Researcher: A phenylalanine on one of the target's helices meets both chains of our antibody Fv. The target is a polymerase beta nucleotidyltransferase domain-containing protein from Candidatus Stahlbacteria.

Its sequence is: MKELDKIKREIIETSQSYKPREIWLFGSLLEDFDKARDIDIGISGVDKDFFRLAGRLIGVLKKYGKKVDVIPLDWLWEKEVFMKEVRKGIRLYG

The starting antibody is: VH: EVKLVESGGGLVKPGGSLKLSCAASGFTIDDYFISWVRQTADKRLEWVASIDVKGIEIYSGSVKGRFTISRDIARNILYLQMSSLRSEDTAMYYCARYEIEDGGFHHWGQGTLVTVSS VL: DVVVTQTPLSLPVSLGDQASISCRSSEVSPHSDDDDSIEWYLQKPGQSPKLLIYKTSNLAPGVPDRFSGSGSGTDFTLKISRVEAEDLGVYYCFDTLTIQFKFGGGTKLEIK

The predicted pose of the binder on its target:
Amino acid sequence: MKELDKIKREIIETSQSYKPREIWLFGSLLEDFDKARDIDIGISGVDKDFFRLAGRLIGVLKKYGKKVDVIPLDWLWEKEVFMKEVRKGIRLYG
Amino acid sequence: EVKLVESGGGLVKPGGSLKLSCAASGFTIDDYFISWVRQTADKRLEWVASIDVKGIEIYSGSVKGRFTISRDIARNILYLQMSSLRSEDTAMYYCARYEIEDGGFHHWGQGTLVTVSS
Amino acid sequence: DVVVTQTPLSLPVSLGDQASISCRSSEVSPHSDDDDSIEWYLQKPGQSPKLLIYKTSNLAPGVPDRFSGSGSGTDFTLKISRVEAEDLGVYYCFDTLTIQFKFGGGTKLEIK
Repeated sequence: MKELDKIKREIIETSQSYKPREIWLFGSLLEDFDKARDIDIGISGVDKDFFRLAGRLIGVLKKYGKKVDVIPLDWLWEKEVFMKEVRKGIRLYG
Repeated sequence: EVKLVESGGGLVKPGGSLKLSCAASGFTIDDYFISWVRQTADKRLEWVASIDVKGIEIYSGSVKGRFTISRDIARNILYLQMSSLRSEDTAMYYCARYEIEDGGFHHWGQGTLVTVSS
Repeated sequence: DVVVTQTPLSLPVSLGDQASISCRSSEVSPHSDDDDSIEWYLQKPGQSPKLLIYKTSNLAPGVPDRFSGSGSGTDFTLKISRVEAEDLGVYYCFDTLTIQFKFGGGTKLEIK
């Protein structure tokens, strides 16, 4: 899917100035792009300006008609089950 | 029309517990970053807790370990379970919806008063 | 850890005056030259807080253009070009730099 490749590139380009440790794309977008309702992004290593980065990602990606969820991976409390889901995805950066 | 209506406030003794509710309408509660913000008698505002779209809970240091934010998506209600209450928890408690993309709490409830007193 | 300091605590004015309120954060963004982390709120007596400005300088819907916000680094300012009676109340800045969100202590705008 050419749109998925564009999404991956836009995530990296928008995020790189924040010097993240890792960026993950995960969830149903990777299984069935056309049916997926969400773009799920996990980011680690951005403990300052995270909400600014999240807002910029939402703004850039909303043109794809999907809900953009940006997850601060460093802040997960009781995170082991959730991180298994993230790790099924694609590491875009780090 | 977005509306947020808090309830469950009241008078409680130190060490006690109280559960606040925020009934939301005009939007689906799990689509937004939603927070509790409190205001003490000296008019200071303090962020208390938030829950994000995936259910990740975030707490201020002053309440972590004592308060639990949660939601009932089917009923479209946000909760704040407060335990081990102290006199400094006395405040007006607001439910507010944060807009991640634009920034800011664009929608606030009217608040519910919690008084912790002997 | 982040401390947000507002000055002054009380700002007496006459109607029609220009007003200026300062907000200072103890930390600066290490990752961006763009300082969009400050929001401003007004609380009128008996009401909930209302958003005035987001991303440092953008007016919230319905906010008159006599309000403006600016700043960078650690120093941010809210200005009112001509104070009207409906502008009286307590102003708060709010910093979203870290997950531990911090409000300033408030500035009461009141008649001399």

Modeller: That residue is Phe51. H: and L: mark the heavy and light chains, target residues have no prefix, and numbering is sequential along each chain. All structures and outcomes here are predictions, and real binding may differ. Each round modifies the parent, the best design so far.

Researcher: Would you expect H:Asp31 to Lys, L:Glu27 to Asp and L:Ser29 to Ile together to destabilise the complex?

Modeller: Yes, it is likely much less stable. The parent's residues bond to Lys67, Lys48 and Asp49 respectively, while the variant has no reliable placement. Charge repulsion, shorter reach and a lost hydroxyl could each contribute.

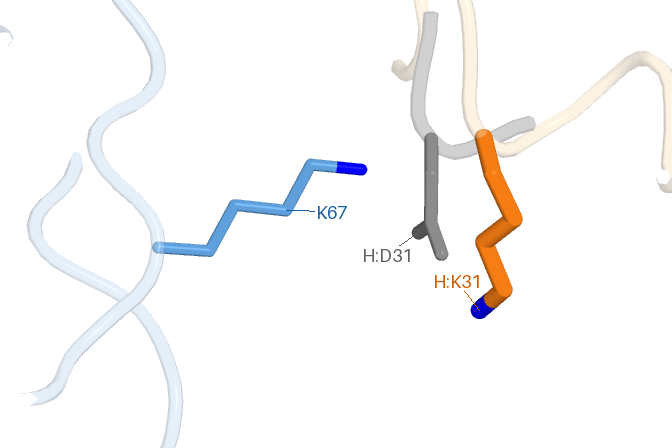
H:Asp31 to Lys beside Lys67, with the old side chain gray, the new orange and the target blue. Dashes in these pictures mark polar contacts in a single prediction; the text counts only contacts that most of the models share.

Researcher: Is H:Lys54 to Tyr a stronger binder, a weaker one, or no change?

Modeller: A far weaker binder, by prediction. The lysine forms salt bridges with Asp38, Asp40 and Asp69 and rests against Ile71 and Phe82. Tyrosine yields no dependable pose, probably because it cannot balance that acidic cluster.

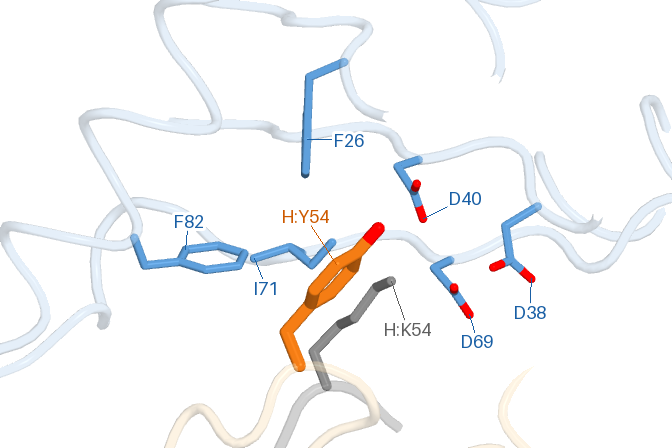
H:Lys54 to Tyr among Asp38, Asp40, Asp69, Ile71 and Phe82.

Researcher: Would the H:Ile100 to Ser variant lose grip?

Modeller: Yes, its modelled grip loosens greatly. Isoleucine lies against Phe51, Ala54 and Ile58. Small, polar serine presumably leaves this hydrophobic patch uncovered, and the pose becomes uncertain.

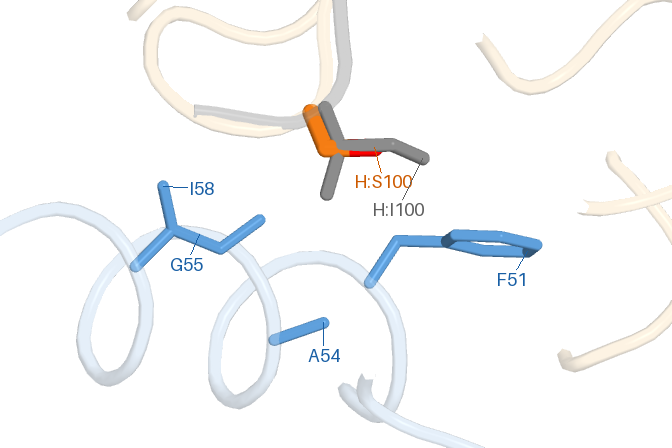
H:Ile100 to Ser near Phe51, Ala54, Gly55 and Ile58.

Researcher: Is H:Val53 to Ser favourable for binding?

Modeller: Yes, it is predicted to be favourable. Valine only leans on Asp69, whereas serine hydrogen-bonds to both Asp69 and Lys67, so a hydroxyl seems better suited to these charged neighbours. The swap joins the parent.

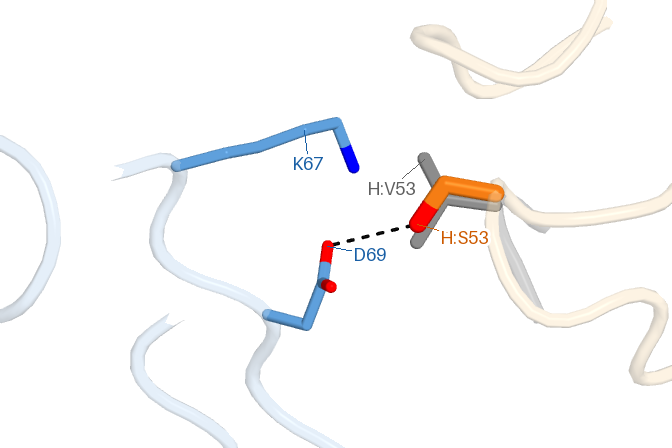
H:Val53 to Ser beside Lys67 and Asp69.

Researcher: Would H:Ile58 to Phe destabilise the complex?

Modeller: No, stability likely stays about the same. The ring reaches Pro72 where isoleucine has no consistent partner, but L:Asp33 loses a salt bridge to Arg56, perhaps cancelling the gain. The parent keeps isoleucine.

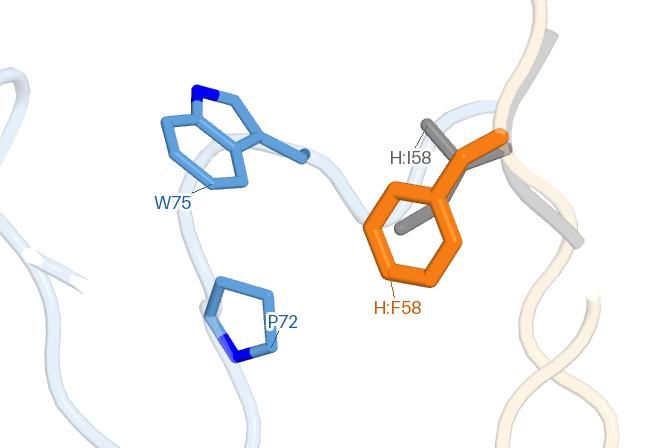
H:Ile58 to Phe near Pro72 and Trp75.

Researcher: How would you sort H:Asp31 to Tyr, L:Glu27 to Gln and L:Asp34 to Arg together: stronger, weaker or unchanged?

Modeller: Weaker, in the model. Tyrosine still meets Lys67, but glutamine gives up the salt bridge to Lys48. Arginine trades a salt bridge with Arg52 for a backbone hydrogen bond and brings positive charge beside Arg56. Poorer charge matching is plausible, though no swap is isolated.

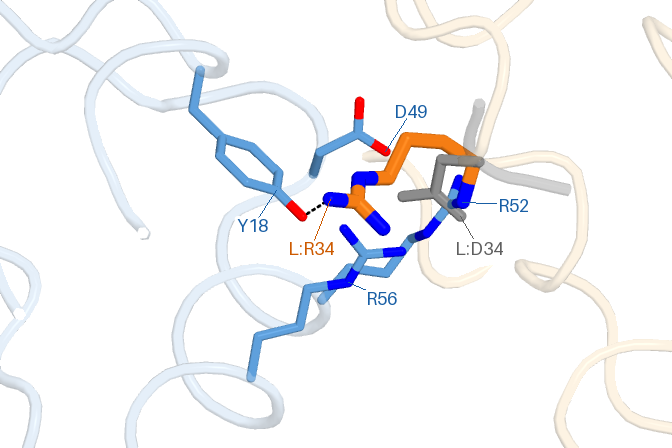
L:Asp34 to Arg near Tyr18, Asp49, Arg52 and Arg56.

Researcher: Would L:Ser32 to Pro loosen the grip?

Modeller: No, the grip is expected to tighten. Neither residue holds the target, but neighbouring L:His31 gains a hydrogen bond to Asp49. Proline may steady the loop in a useful shape, and it carries forward.

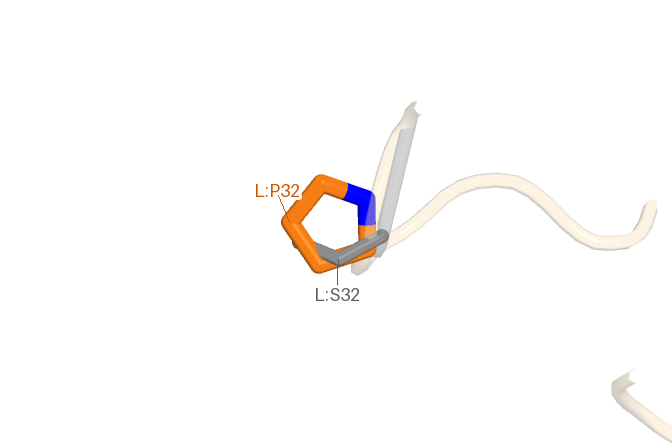
L:Ser32 to Pro, with no target residue close enough to draw.

Researcher: Could you say whether L:Thr98 to Tyr favours binding?

Modeller: It is computed to be unfavourable. Threonine only grazes Asp47 and Lys48. Tyrosine settles against Lys48, but L:His31 loses its bond to Asp49, suggesting that the bulk disturbs the adjacent loop.

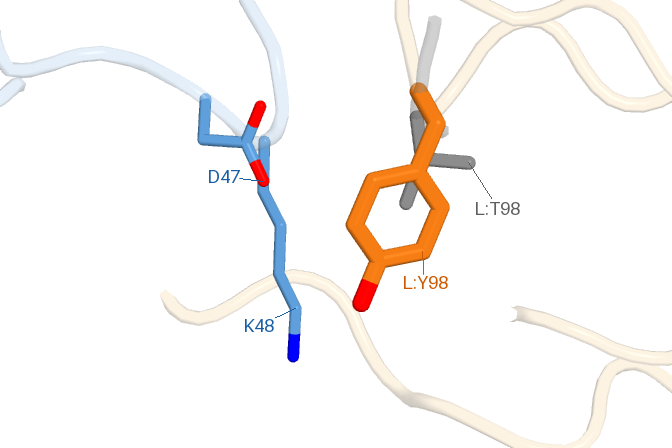
L:Thr98 to Tyr beside Asp47 and Lys48.

Researcher: Would a round combining L:Leu97 to Ile, L:Ile99 to Val and L:Phe101 to Leu destabilise the complex?

Modeller: Yes, it is likely severely destabilised. L:Ile97 keeps the backbone bond to Asp49 but loses leucine's packing against Lys48. The other two still meet Trp75 and Phe51, with smaller side chains. Several conservative swaps may add up to a poor fit.

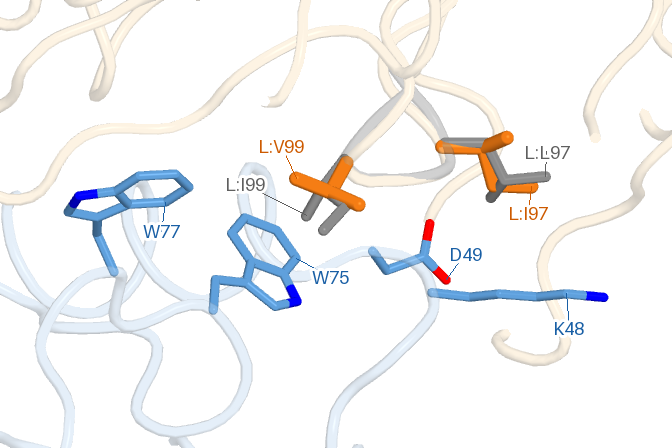
L:Leu97 to Ile and L:Ile99 to Val near Lys48, Asp49, Trp75 and Trp77.

Researcher: Stronger, weaker or no change for H:Lys54 to Leu?

Modeller: Predicted binding is far weaker. Lysine's salt bridges to the aspartates give way to an uncertain pose. Since leucine and tyrosine both offer hydrophobic surface, the missing charge is the likely cause.

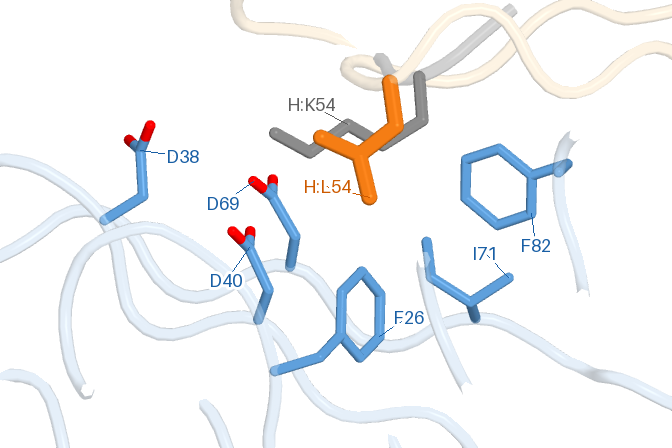
H:Lys54 to Leu among Asp38, Asp40, Asp69, Ile71 and Phe82.

Researcher: With H:Ile58 to Lys, would the antibody lose grip?

Modeller: Yes, the predicted grip loosens sharply. In this parent isoleucine touches Trp75, and so does lysine, while L:His31 lets go of Asp49. The contacts hardly explain so large a drop, but with phenylalanine tolerated, charge may be the problem.

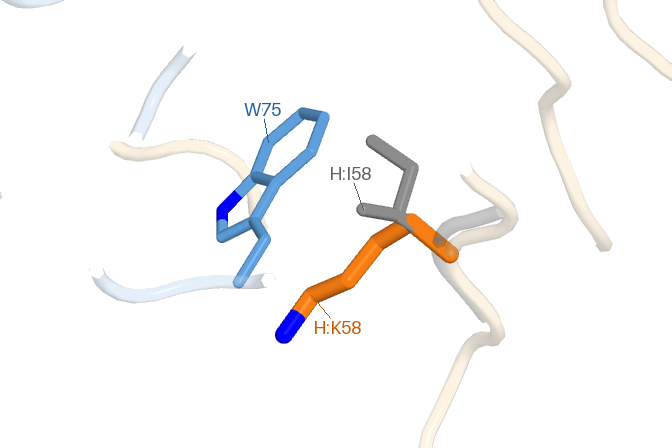
H:Ile58 to Lys beside Trp75.

Researcher: Is L:Phe101 to Trp a favourable change?

Modeller: Yes, it is modelled as favourable. Both rings lie against Phe51, and the broader indole may cover it better. Elsewhere, L:Asp34 gains contact with Tyr18. The parent takes the tryptophan.

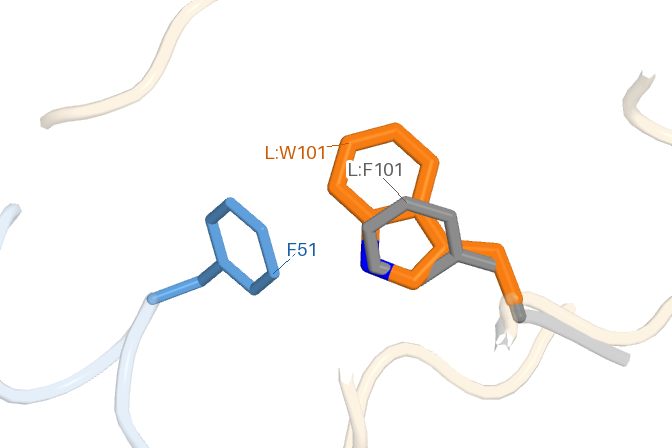
L:Phe101 to Trp beside Phe51.

Researcher: Do you expect L:His31 to Leu to destabilise the complex?

Modeller: Yes, it is likely destabilised. Leucine retains the packing against Tyr18 and Asp49, but cannot supply histidine's hydrogen bond to Asp49. That loss may matter, as may L:Asp34 losing its salt bridge to Arg56.

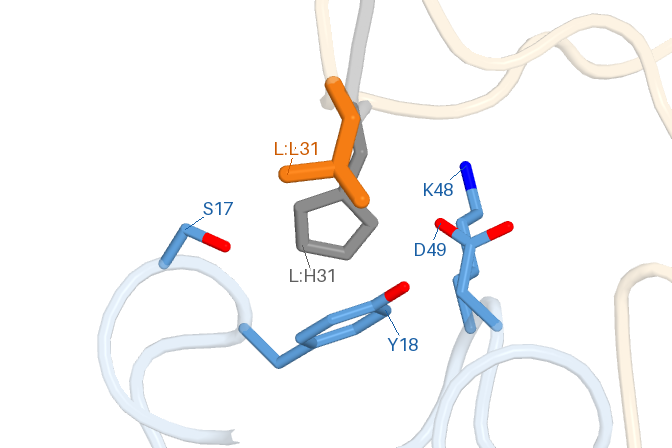
L:His31 to Leu near Ser17, Tyr18, Lys48 and Asp49.

Researcher: Where does L:Thr98 to Glu fall: stronger, weaker or unchanged?

Modeller: It is expected to bind more weakly. Glutamate turns threonine's glancing contact into a salt bridge with Lys48, so the contacts don't explain the result. As with tyrosine, a larger side chain may fit poorly here.

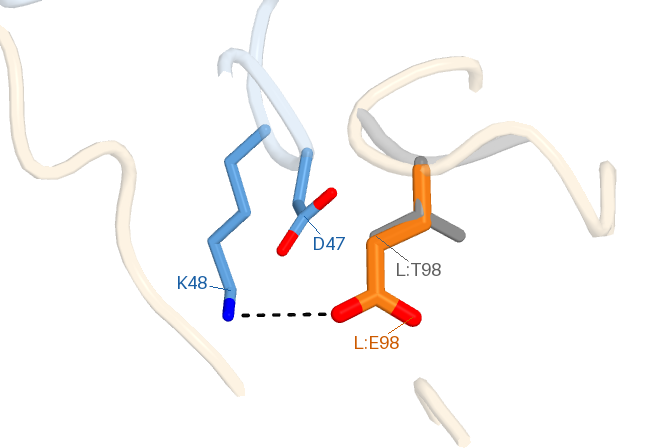
L:Thr98 to Glu beside Asp47 and Lys48.

Researcher: Would the L:Asp35 to Asn variant lose grip?

Modeller: No, its computed grip stays about the same. Neither residue engages the target steadily, so this charge seems dispensable. The parent stands.

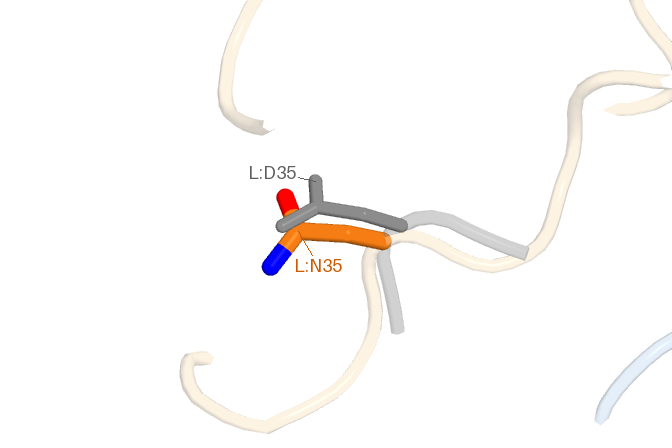
L:Asp35 to Asn, with no target residue close enough to draw.

Researcher: Are L:Asp36 to Gly, L:Ser37 to His and L:Thr56 to Gly favourable together?

Modeller: Yes, the prediction is favourable. L:Gly36 gives up a salt bridge to Arg52, L:His37 newly brushes Asp49 and Arg52, and L:Gly56, like the threonine, has no steady partner. Meanwhile L:Lys55 comes to rest on Arg52, and L:His31 shifts its hydrogen bond from Asp49 to Ser17. The loops may be resettling, though no single swap can be credited. All three enter the parent.

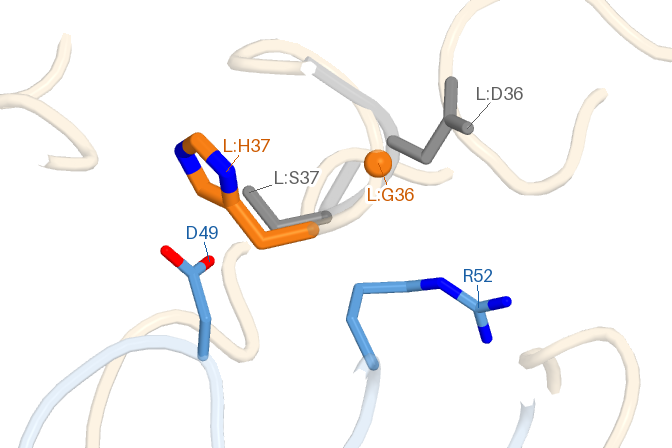
L:Asp36 to Gly and L:Ser37 to His near Asp49 and Arg52.

Researcher: Would H:Glu101 to Ile, H:Asp102 to Gly and L:Leu97 to Ile destabilise the complex?

Modeller: Yes, likely by a wide margin. H:Ile101 still touches Ile58 but lacks glutamate's salt bridge to Lys62 and backbone bond to Arg52. Glycine drops a faint contact with Arg52, while L:Ile97 keeps leucine's partners. Losing the glutamate is a plausible cause, but L:Ile97 appears in another poor round and cannot be cleared.

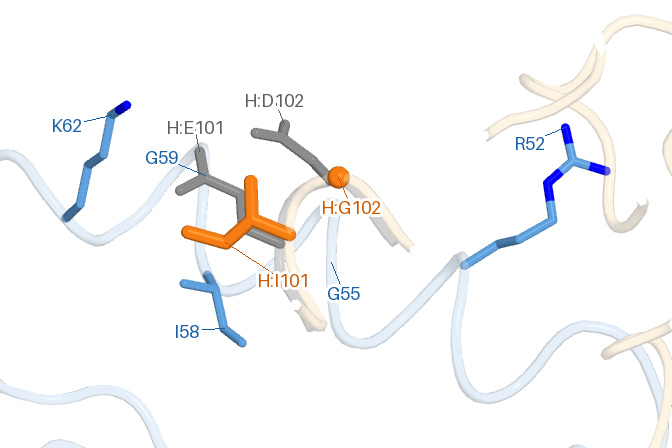
H:Glu101 to Ile and H:Asp102 to Gly near Arg52, Ile58, Gly59 and Lys62.

Researcher: Which design comes out best overall?

Modeller: The current parent, predicted to bind far better than the start: VH: EVKLVESGGGLVKPGGSLKLSCAASGFTIDDYFISWVRQTADKRLEWVASIDSKGIEIYSGSVKGRFTISRDIARNILYLQMSSLRSEDTAMYYCARYEIEDGGFHHWGQGTLVTVSS VL: DVVVTQTPLSLPVSLGDQASISCRSSEVSPHPDDDGHIEWYLQKPGQSPKLLIYKGSNLAPGVPDRFSGSGSGTDFTLKISRVEAEDLGVYYCFDTLTIQWKFGGGTKLEIK

It carries H:Val53 to Ser, L:Ser32 to Pro, L:Asp36 to Gly, L:Ser37 to His, L:Thr56 to Gly and L:Phe101 to Trp.

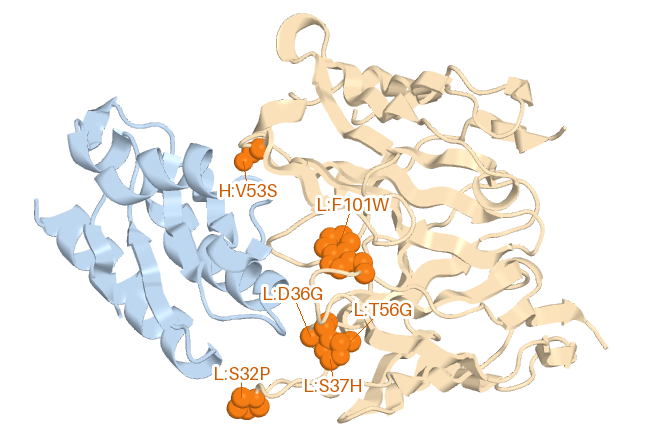
The final complex, with the target pale blue, the antibody pale orange and side chains that differ from the start as orange spheres.

Researcher: What does this target want from a binder?

Modeller: The predictions favour a positive charge, H:Lys54, against Asp38, Asp40 and Asp69, with a small hydrogen-bonding neighbour, H:Ser53. They favour hydrophobic cover for Phe51, Ala54 and Ile58, from H:Ile100 and the large aromatic L:Trp101. Near Tyr18 and Asp49, they prefer polar L:His31 followed by proline. Grouped swaps suggest, less firmly, keeping L:Glu27 and H:Glu101 opposite Lys48 and Lys62, and L:Leu97 and L:Ile99 against Lys48 and Trp75.

They argue against neutralising H:Lys54, making H:Ile100 small and polar, putting lysine at H:Ile58 or enlarging L:Thr98, even when doing so adds a salt bridge.